# Designing an antibody Fv against a PRD domain-containing protein

The target, a PRD domain-containing protein from Bacillales: MDTLLERLEILEKSNVITENAKAICSKVIEQFVDEENASRYSMLITHLAMAVTRIERNETVYSPPDIIMNEVYLSSHFPAAVEKVAMIEKWMNGNFPEEERKFLYMHFVNVLSKP

The starting Fv, with heavy (H:) and light (L:) chains each numbered sequentially: VH: EVQLLESGGRLVQPGGSLTLSCAASGFHIIPYVMSWLRQAPGKGLEWVSGISDEDDDTYYAASVKGRFTISRDNSKNTLYLQMNSLTADDTAVYYCAKAAFDFIPASPFEYWGQGTLVTVSS VL: DIQMTQSPSTLSASVGDRVNITCRASQSVLSDLAWYQQKPGKAPKFLMYKASTLQTGVPSRFSGSGSGTEFTLTISSLQPDDFATYYCQHSYSLPLTFGQGTKVEIK

Folding the sequences together gives this model.
């Protein structure tokens, strides 16, 4: 829990992410993360912070490889991943580009697949 | 302005060791997969090694596995390649590169350094 | 490992020519293929990924096509800045492998 927030603080102080990206990620931590699952969320939280920042800075966004997305779409956790991303979009009052949604689906499937 | 600057390339004898470094500026390496690639003189490109984010998952081409070690120092924004048991087949310009995709080791390479020459010869 | 084979190895062309470079994979890589341009003494420059998606700043005379095992890089009207060596690279799985390169030379 504190490790995720410390990482966000370091990234924001280094100007890697924006204040808004840190705020959105802090809300995701509050809603989805507990002491048991915190370590599983490290990559997801970092990627989400970067995705929000790229959008705000009008930076290049990439689509993930097809091989990865084929596996993501076939996962039994994919419907839950879609729901999680939709919740974040509501909190942002905005939508991710499809490229960034795909990366977030990948990360949520990974998190939800772990015991 | 993103920049990657490799250093440490020099002439070494077969069986020798060498450490390359890559200083990144204009971005922070923390969220990115960083990689080493090489190009033997007059030859094509070869992927050598990659390292993912702060979890330090490492990946190696079969030709270097067990001999080379990739590492990173996030506080110095710097990537390293320790090369041991060098042979003439390791002679190349070595490039540091930033993968285009966050956290995905199988990726194209968005930014490249200018390279540093390693020569392995008696 | 997936072997990438480019053809031709060398291509002679004049400014204004249409140039096609072919890349073949030893097994399907879906559309997970990138193209790079490299000039002598310089690092490769990232041109496009996913077979056909141009990197920001790449001129529109560059285009890519193909999927599975066969891919083509096209330069619709060759310019003086385009004389270089071109490499394909799959991003399907590790190890990442490159084609051997296609050198585009002035005729």
């Amino acid at each position: 829990m504190d490790t995720l927030l410390e990482r966000l603080e370091i990234l924001e102080k280094s100007n890697v992410i924006t204040e808004n990206a840190k705020a959105i990620c802090s809300k995701v931590i509050e809603q989805f993360v507990d002491e048991e699952n915190a370590s599983r969320y490290s990559m997801l939280i970092t990627h989400l912070a970067m995705a929000v920042t790229r959008i705000e800075r009008n930076e290049t966004v990439y689509s993930p490889p097809d091989i990865i997305m084929n596996e993501v779409y076939l996962s039994s956790h994919f419907p839950a991943a879609v729901e999680k991303v939709a919740m974040i979009e509501k909190w942002m009052n905005g939508n991710f580009p499809e490229e960034e949604r795909k990366f977030l689906y990948m990360h949520f499937v990974n998190v939800l697949s772990k015991p | 302005e993103v920049q990657l600057l490799e250093s440490g390339g020099r002439l070494v004898q077969p069986g020798g060791s060498l450490t390359l470094s890559c200083a990144a500026s204009g971005f922070h390496i923390i969220p990115y997969v960083m990689s080493w690639l090489r190009q033997a003189p007059g030859k094509g490109l070869e992927w050598v090694s990659g390292i993912s984010d702060e979890d330090d998952d490492t990946y190696y081409a079969a030709s270097v596995k067990g001999r080379f070690t990739i590492s990173r120092d996030n506080s110095k924004n710097t990537l390293y390649l320790q090369m041991n048991s060098l042979t003439a087949d390791d002679t190349a310009v070595y490039y540091c590169a930033k993968a285009a995709f966050d956290f995905i080791p199988a990726s194209p390479f968005e930014y490249w350094g200018q390279g540093t020459l390693v020569t392995v010869s008696s | 490992d997936i072997q990438m084979t480019q053809s031709p190895s060398t291509l002679s062309a004049s400014v204004g020519d249409r140039v096609n470079i072919t890349c073949r994979a030893s097994q399907s890589v879906l559309s997970d293929l990138a193209w790079y341009q490299q000039k002598p003494g310089k690092a490769p420059k990232f041109l496009m990924y996913k077979a056909s998606t141009l990197q920001t700043g790449v001129p529109s005379r560059f285009s890519g096509s193909g999927s599975g095992t066969e891919f083509t890089l096209t330069i619709s009207s060759l310019q003086p800045d385009d004389f270089a060596t071109y490499y394909c690279q799959h991003s399907y799985s590790l190890p990442l492998t490159f084609g051997q390169g296609t050198k585009v030379e002035i005729k």

All structures and shifts in binding are computed predictions, unconfirmed by measurement.

## The heavy-chain loops and CDR-L2

Briefly, what do F to Y at position H:101 and Q to L at position L:55 do to predicted binding? They improve it. In CDR-H3, H:Y101 keeps the old ring's contacts with target Y62, P65 and F103 while adding a hydroxyl. In CDR-L2, L:L55 still touches target Y62 but cannot hydrogen-bond to it. The contacts do not explain the gain, and both changes enter the running best.

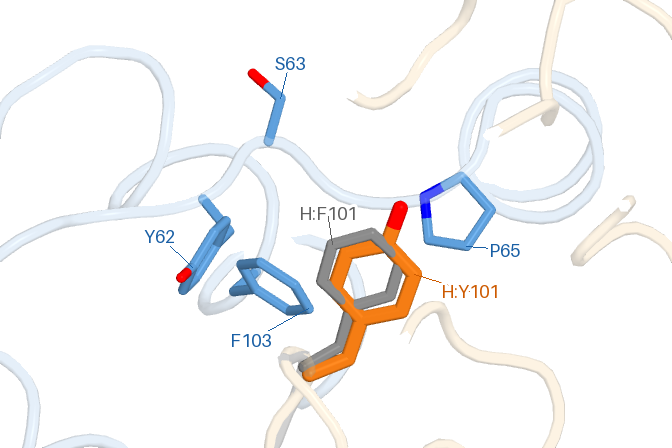
F to Y at position H:101, old side chain gray and new orange, with target Y62, S63, P65 and F103 in blue. Only one of the repeated predictions is pictured each time, with dashes for its possible hydrogen bonds; the text follows the consensus of the predictions, so the two can differ.

True or false: D to Y at position H:102 with F to Y at position H:103 would boost affinity. False; predicted affinity goes down. H:Y102 touches target H47, M50 and R54 and hydrogen-bonds to R54, but the aspartate's salt bridge to R54 and hydrogen bond to H47 disappear. H:Y103 keeps target M43 and trades T46 and H47 for H107. Losing the charge pair may matter, though either change could be responsible.

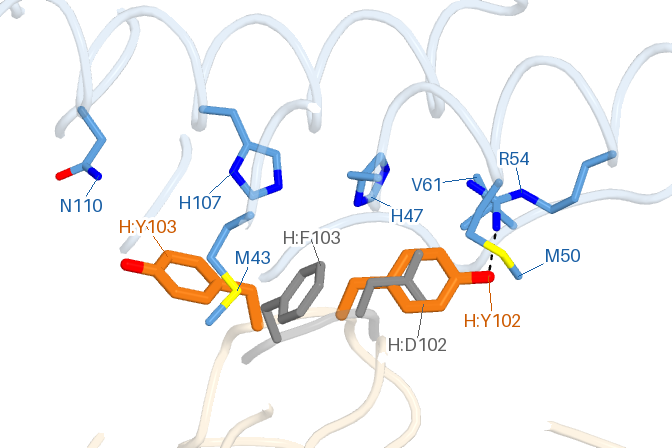
D to Y at position H:102 and F to Y at position H:103, with target M43, H47, M50, R54 and H107.

I to F at position H:30: keep or toss, binding-wise? Keep; modelled binding improves. This CDR-H1 isoleucine only grazes target R7 and L11, whereas phenylalanine rests against both. The larger ring probably fills spare room beside the helix, and the mutant becomes the running best.

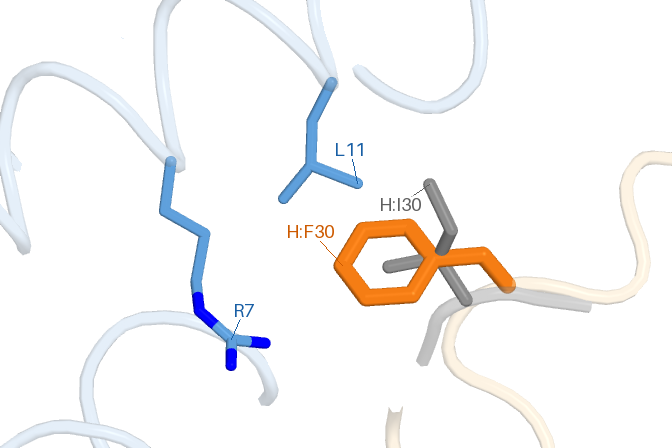
I to F at position H:30, with target R7 and L11.

Does E to Q at position H:54 compromise recognition of the target? No, predicted recognition is about the same. This CDR-H2 residue gives up its salt bridge with target R7 and leans on M43 instead. The running best retains glutamate.

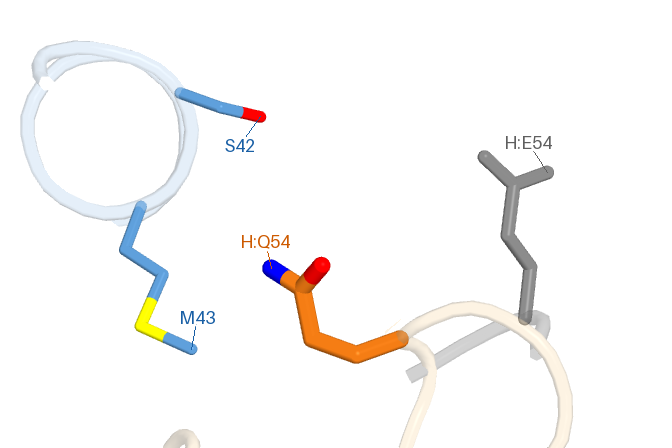
E to Q at position H:54, the old binder laid onto the new pose, with target S42 and M43.

In short, how does E to G at position H:54 affect binding? It has little predicted effect. Glycine loses the bridge to target R7 and makes no lasting contact, while H:P31 picks up target L11. Taken with the glutamine mutant, this suggests the bridge adds little overall. Glutamate stays.

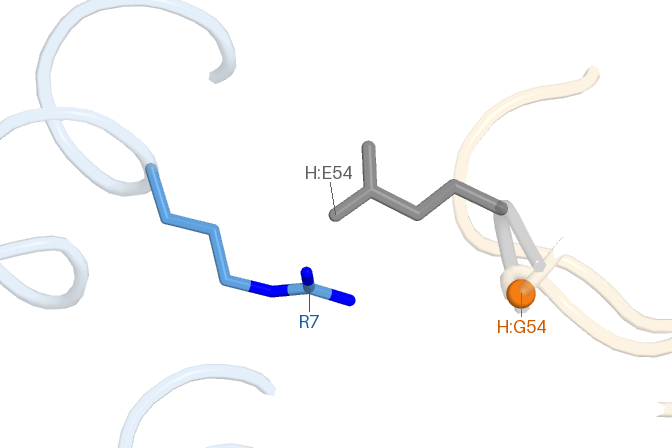
E to G at position H:54, with target R7.

## Around target residues Y62 to I68

True or false: Y to R at position L:49 would raise affinity. False; predicted affinity falls sharply. The framework tyrosine lies against target Y62 and S63 and hydrogen-bonds to the S63 backbone. Arginine retains only the Y62 contact, and H:Y101 loses touch with target F103. A flexible, charged chain seems a poor substitute for a flat ring here.

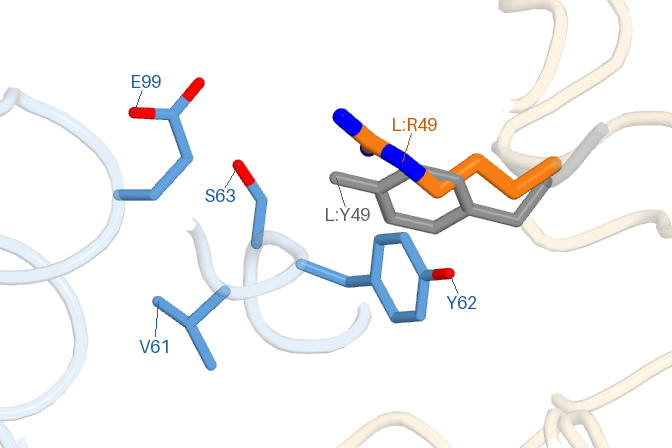
Y to R at position L:49, with target V61, Y62, S63 and E99.

Y to F at both positions H:101 and L:49: keep or toss? Toss; computed binding is far worse. H:F101 still meets target Y62, P65 and F103, but L:F49 loses its packing and hydrogen bond with target S63, and L:K50 also slips off that residue. Removing both hydroxyls may loosen the hold on this loop, although their separate costs are unknown.

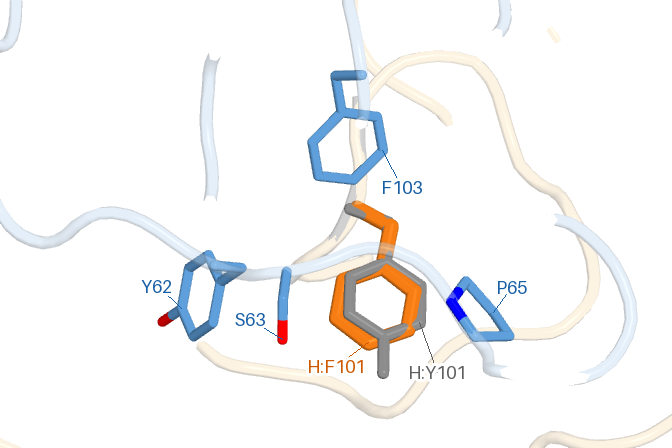
Y to F at position H:101, with target Y62, S63, P65 and F103.

Does I to S at position H:104 compromise recognition? Yes, predicted recognition suffers severely. This CDR-H3 isoleucine nestles among target P65, I68, F103 and M106, and with serine the complex cannot be reliably modelled. A small polar side chain presumably leaves that hydrophobic patch unfilled.

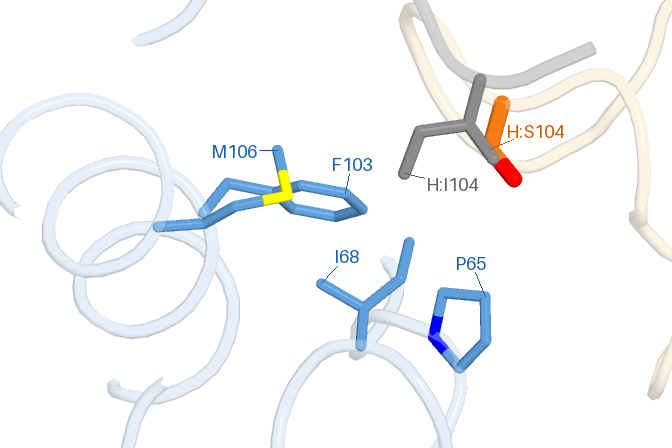
I to S at position H:104, with target P65, I68, F103 and M106.

Briefly, what do Y to N at position H:101 and D to E at position L:32 do to predicted binding? They impair it greatly. H:N101 keeps target F103 but loses Y62 and P65. In CDR-L1, L:D32 hydrogen-bonds to the backbone of target D66 and I67, whereas the longer glutamate holds only the D66 bond and remains near that residue's negative charge. Lost ring packing and poorer bonding geometry may both contribute.

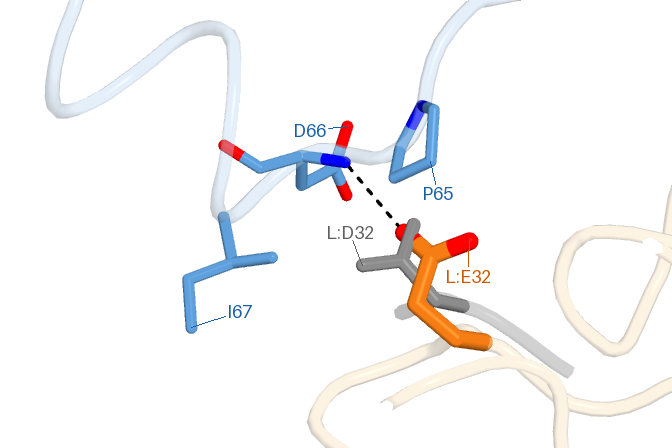
D to E at position L:32, with target P65, D66 and I67.

True or false: E to D at position H:110, D to N at position L:32 and Y to L at position L:49 would together boost affinity. False; expected affinity drops steeply. Each position loses a hydrogen bond to the target: the shorter H:D110 to Y62, L:N32 to the I67 backbone, and L:L49 to the S63 backbone. Packing thins too. Any relief from removing the negative charge beside target D66 is apparently outweighed, but no single change can be blamed.

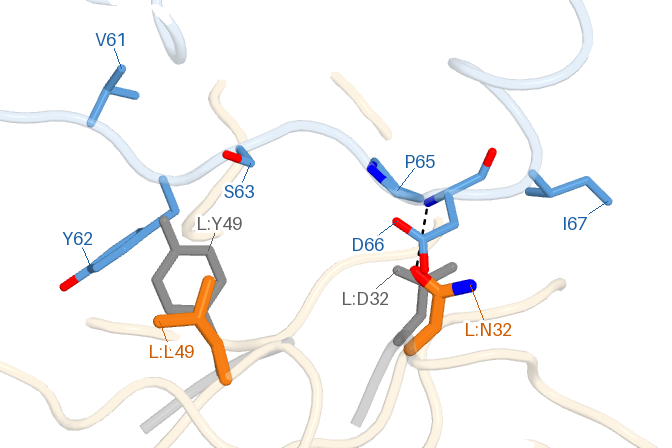
D to N at position L:32 and Y to L at position L:49, with target Y62, S63, P65, D66 and I67.

Y to P at position H:101, L to Y at position L:30 and D to G at position L:32: keep or toss? Toss; predicted binding is much worse. The original residues together cover target Y62, P65, D66, I67 and F103, while the mutant has no dependable placement from which to read contacts. Proline restricts a backbone and glycine loosens it, so the loops may change shape as well as lose side-chain contacts.

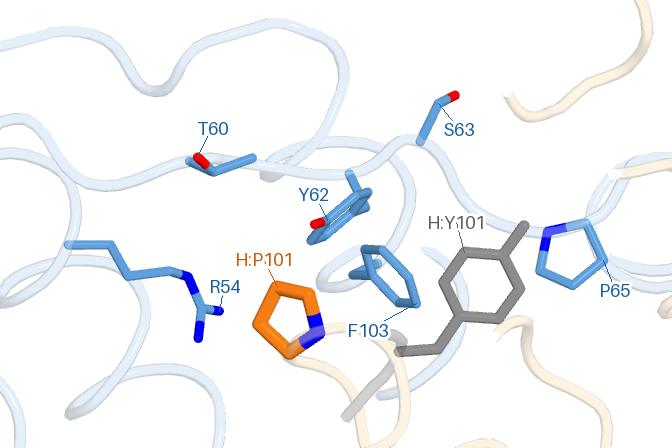
Y to P at position H:101, the mutant laid onto the earlier pose, with target Y62, S63, P65 and F103.

## CDR-H3 and the surrounding loops

Do D to E at position H:102 and L to Q at position L:55 compromise recognition? No, predicted recognition improves. In the running best, H:D102 touches target H47 and M50 and forms a salt bridge with R54. Glutamate preserves all this and adds a hydrogen bond to H47, perhaps through its longer reach. L:Q55, the starting residue, restores its hydrogen bond to target Y62, and H:Y101 gains one to the target S63 backbone. Both changes carry forward, sharing the credit.

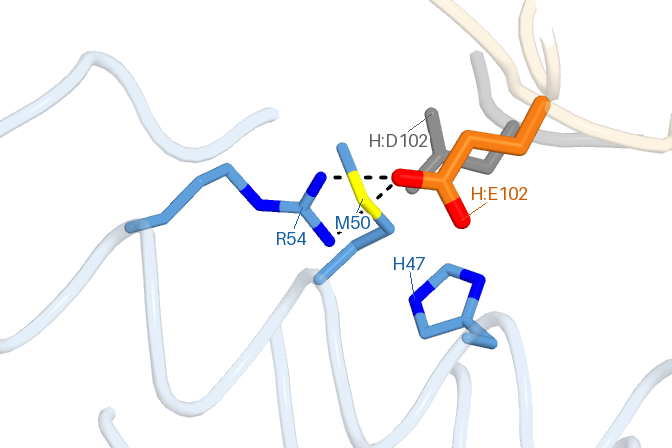
D to E at position H:102, with target H47, M50 and R54.

In brief, how does Q to E at position L:55 affect binding? No clear effect is predicted. Both side chains touch target Y62 and hydrogen-bond to it, suggesting that their shared shape matters more than charge. Glutamine remains.

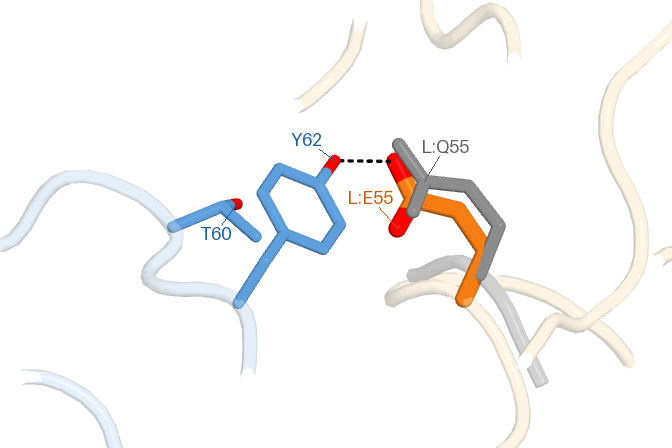
Q to E at position L:55, with target T60 and Y62.

True or false: D to L at position H:57 would increase affinity. False; computed affinity stays about level. Neither residue at this CDR-H2 position touches the target consistently, so the added hydrophobic surface probably goes unused. The change is not retained.

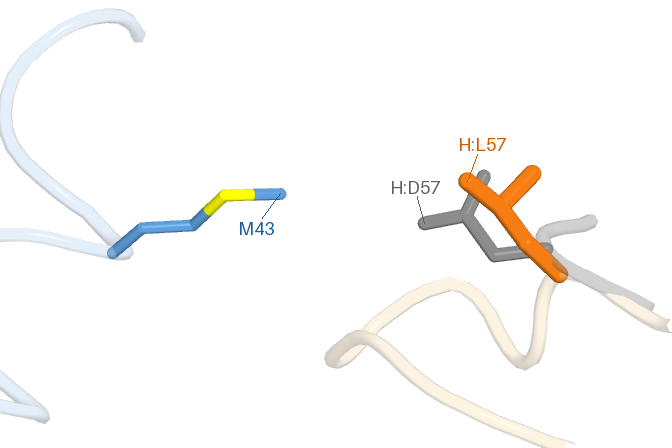
D to L at position H:57, with target M43.

Y to F at position L:49 with Y to R at position L:92: keep or toss? Either; predicted binding hardly moves, and the running best stands. L:F49 keeps target Y62 but loses the S63 backbone bond, while L:R92 in CDR-L3 only brushes target I67, where tyrosine made full contact. New hydrogen bonds from L:S31 to target D66 may compensate. The L:49 hydroxyl thus seems dispensable in this setting, where H:101 remains tyrosine.

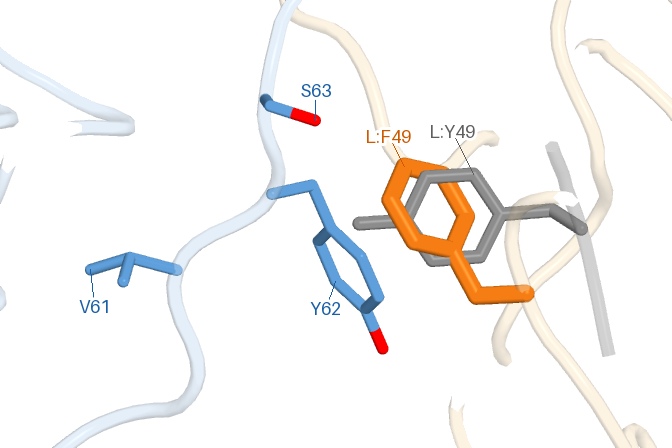
Y to F at position L:49, with target V61, Y62 and S63.

Do A to L at position H:100, A to I at position H:106 and S to N at position L:91 compromise recognition? No, modelled recognition improves. H:I106 settles against target P65 and I68, where alanine scarcely reached P65. H:L100 maintains contact with target Y62, and L:N91 just reaches target P65, where serine had no regular partner. Fuller hydrophobic packing is a plausible cause, but no change is tested alone. All three are retained.

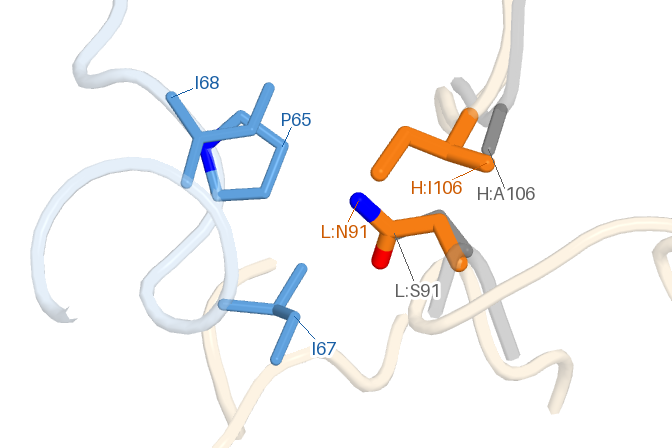
A to I at position H:106 and S to N at position L:91, with target P65, I67 and I68.

## The whole interface

This last mutant is the best design overall: VH: EVQLLESGGRLVQPGGSLTLSCAASGFHIFPYVMSWLRQAPGKGLEWVSGISDEDDDTYYAASVKGRFTISRDNSKNTLYLQMNSLTADDTAVYYCAKALYEFIPISPFEYWGQGTLVTVSS VL: DIQMTQSPSTLSASVGDRVNITCRASQSVLSDLAWYQQKPGKAPKFLMYKASTLQTGVPSRFSGSGSGTEFTLTISSLQPDDFATYYCQHNYSLPLTFGQGTKVEIK

It is predicted to bind far better than the starting Fv, with a confidently modelled interface. Its new residues are H:F30, H:L100, H:Y101, H:E102, H:I106 and L:N91.

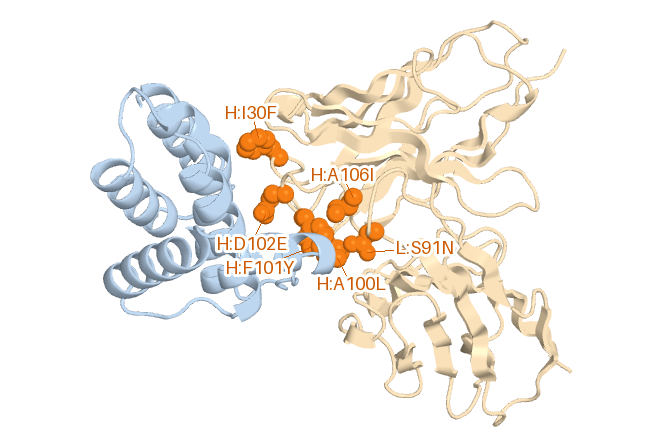
The final complex, target pale blue and binder pale orange, with side chains that differ from the start as orange spheres.

The predictions favor hydrophobic bulk at H:104, against target P65, I68, F103 and M106, probably helped by isoleucine at H:106. They also favor a large ring at H:30, beside target R7 and L11, and an acid at H:102, facing target H47 and R54.

Along target Y62 to I67, they favor tyrosine at H:101, an aromatic ring at L:49, and the hydrogen bonds of L:D32 and H:E110, though much of this evidence comes from combined changes. H:54, H:57 and L:55 appear more tolerant.

The predictions argue against serine at H:104, arginine at L:49, paired tyrosines at H:102 and H:103, removing the H:101 and L:49 hydroxyls together, and combinations that strip packing and hydrogen bonds from the target's Y62 to I67 stretch.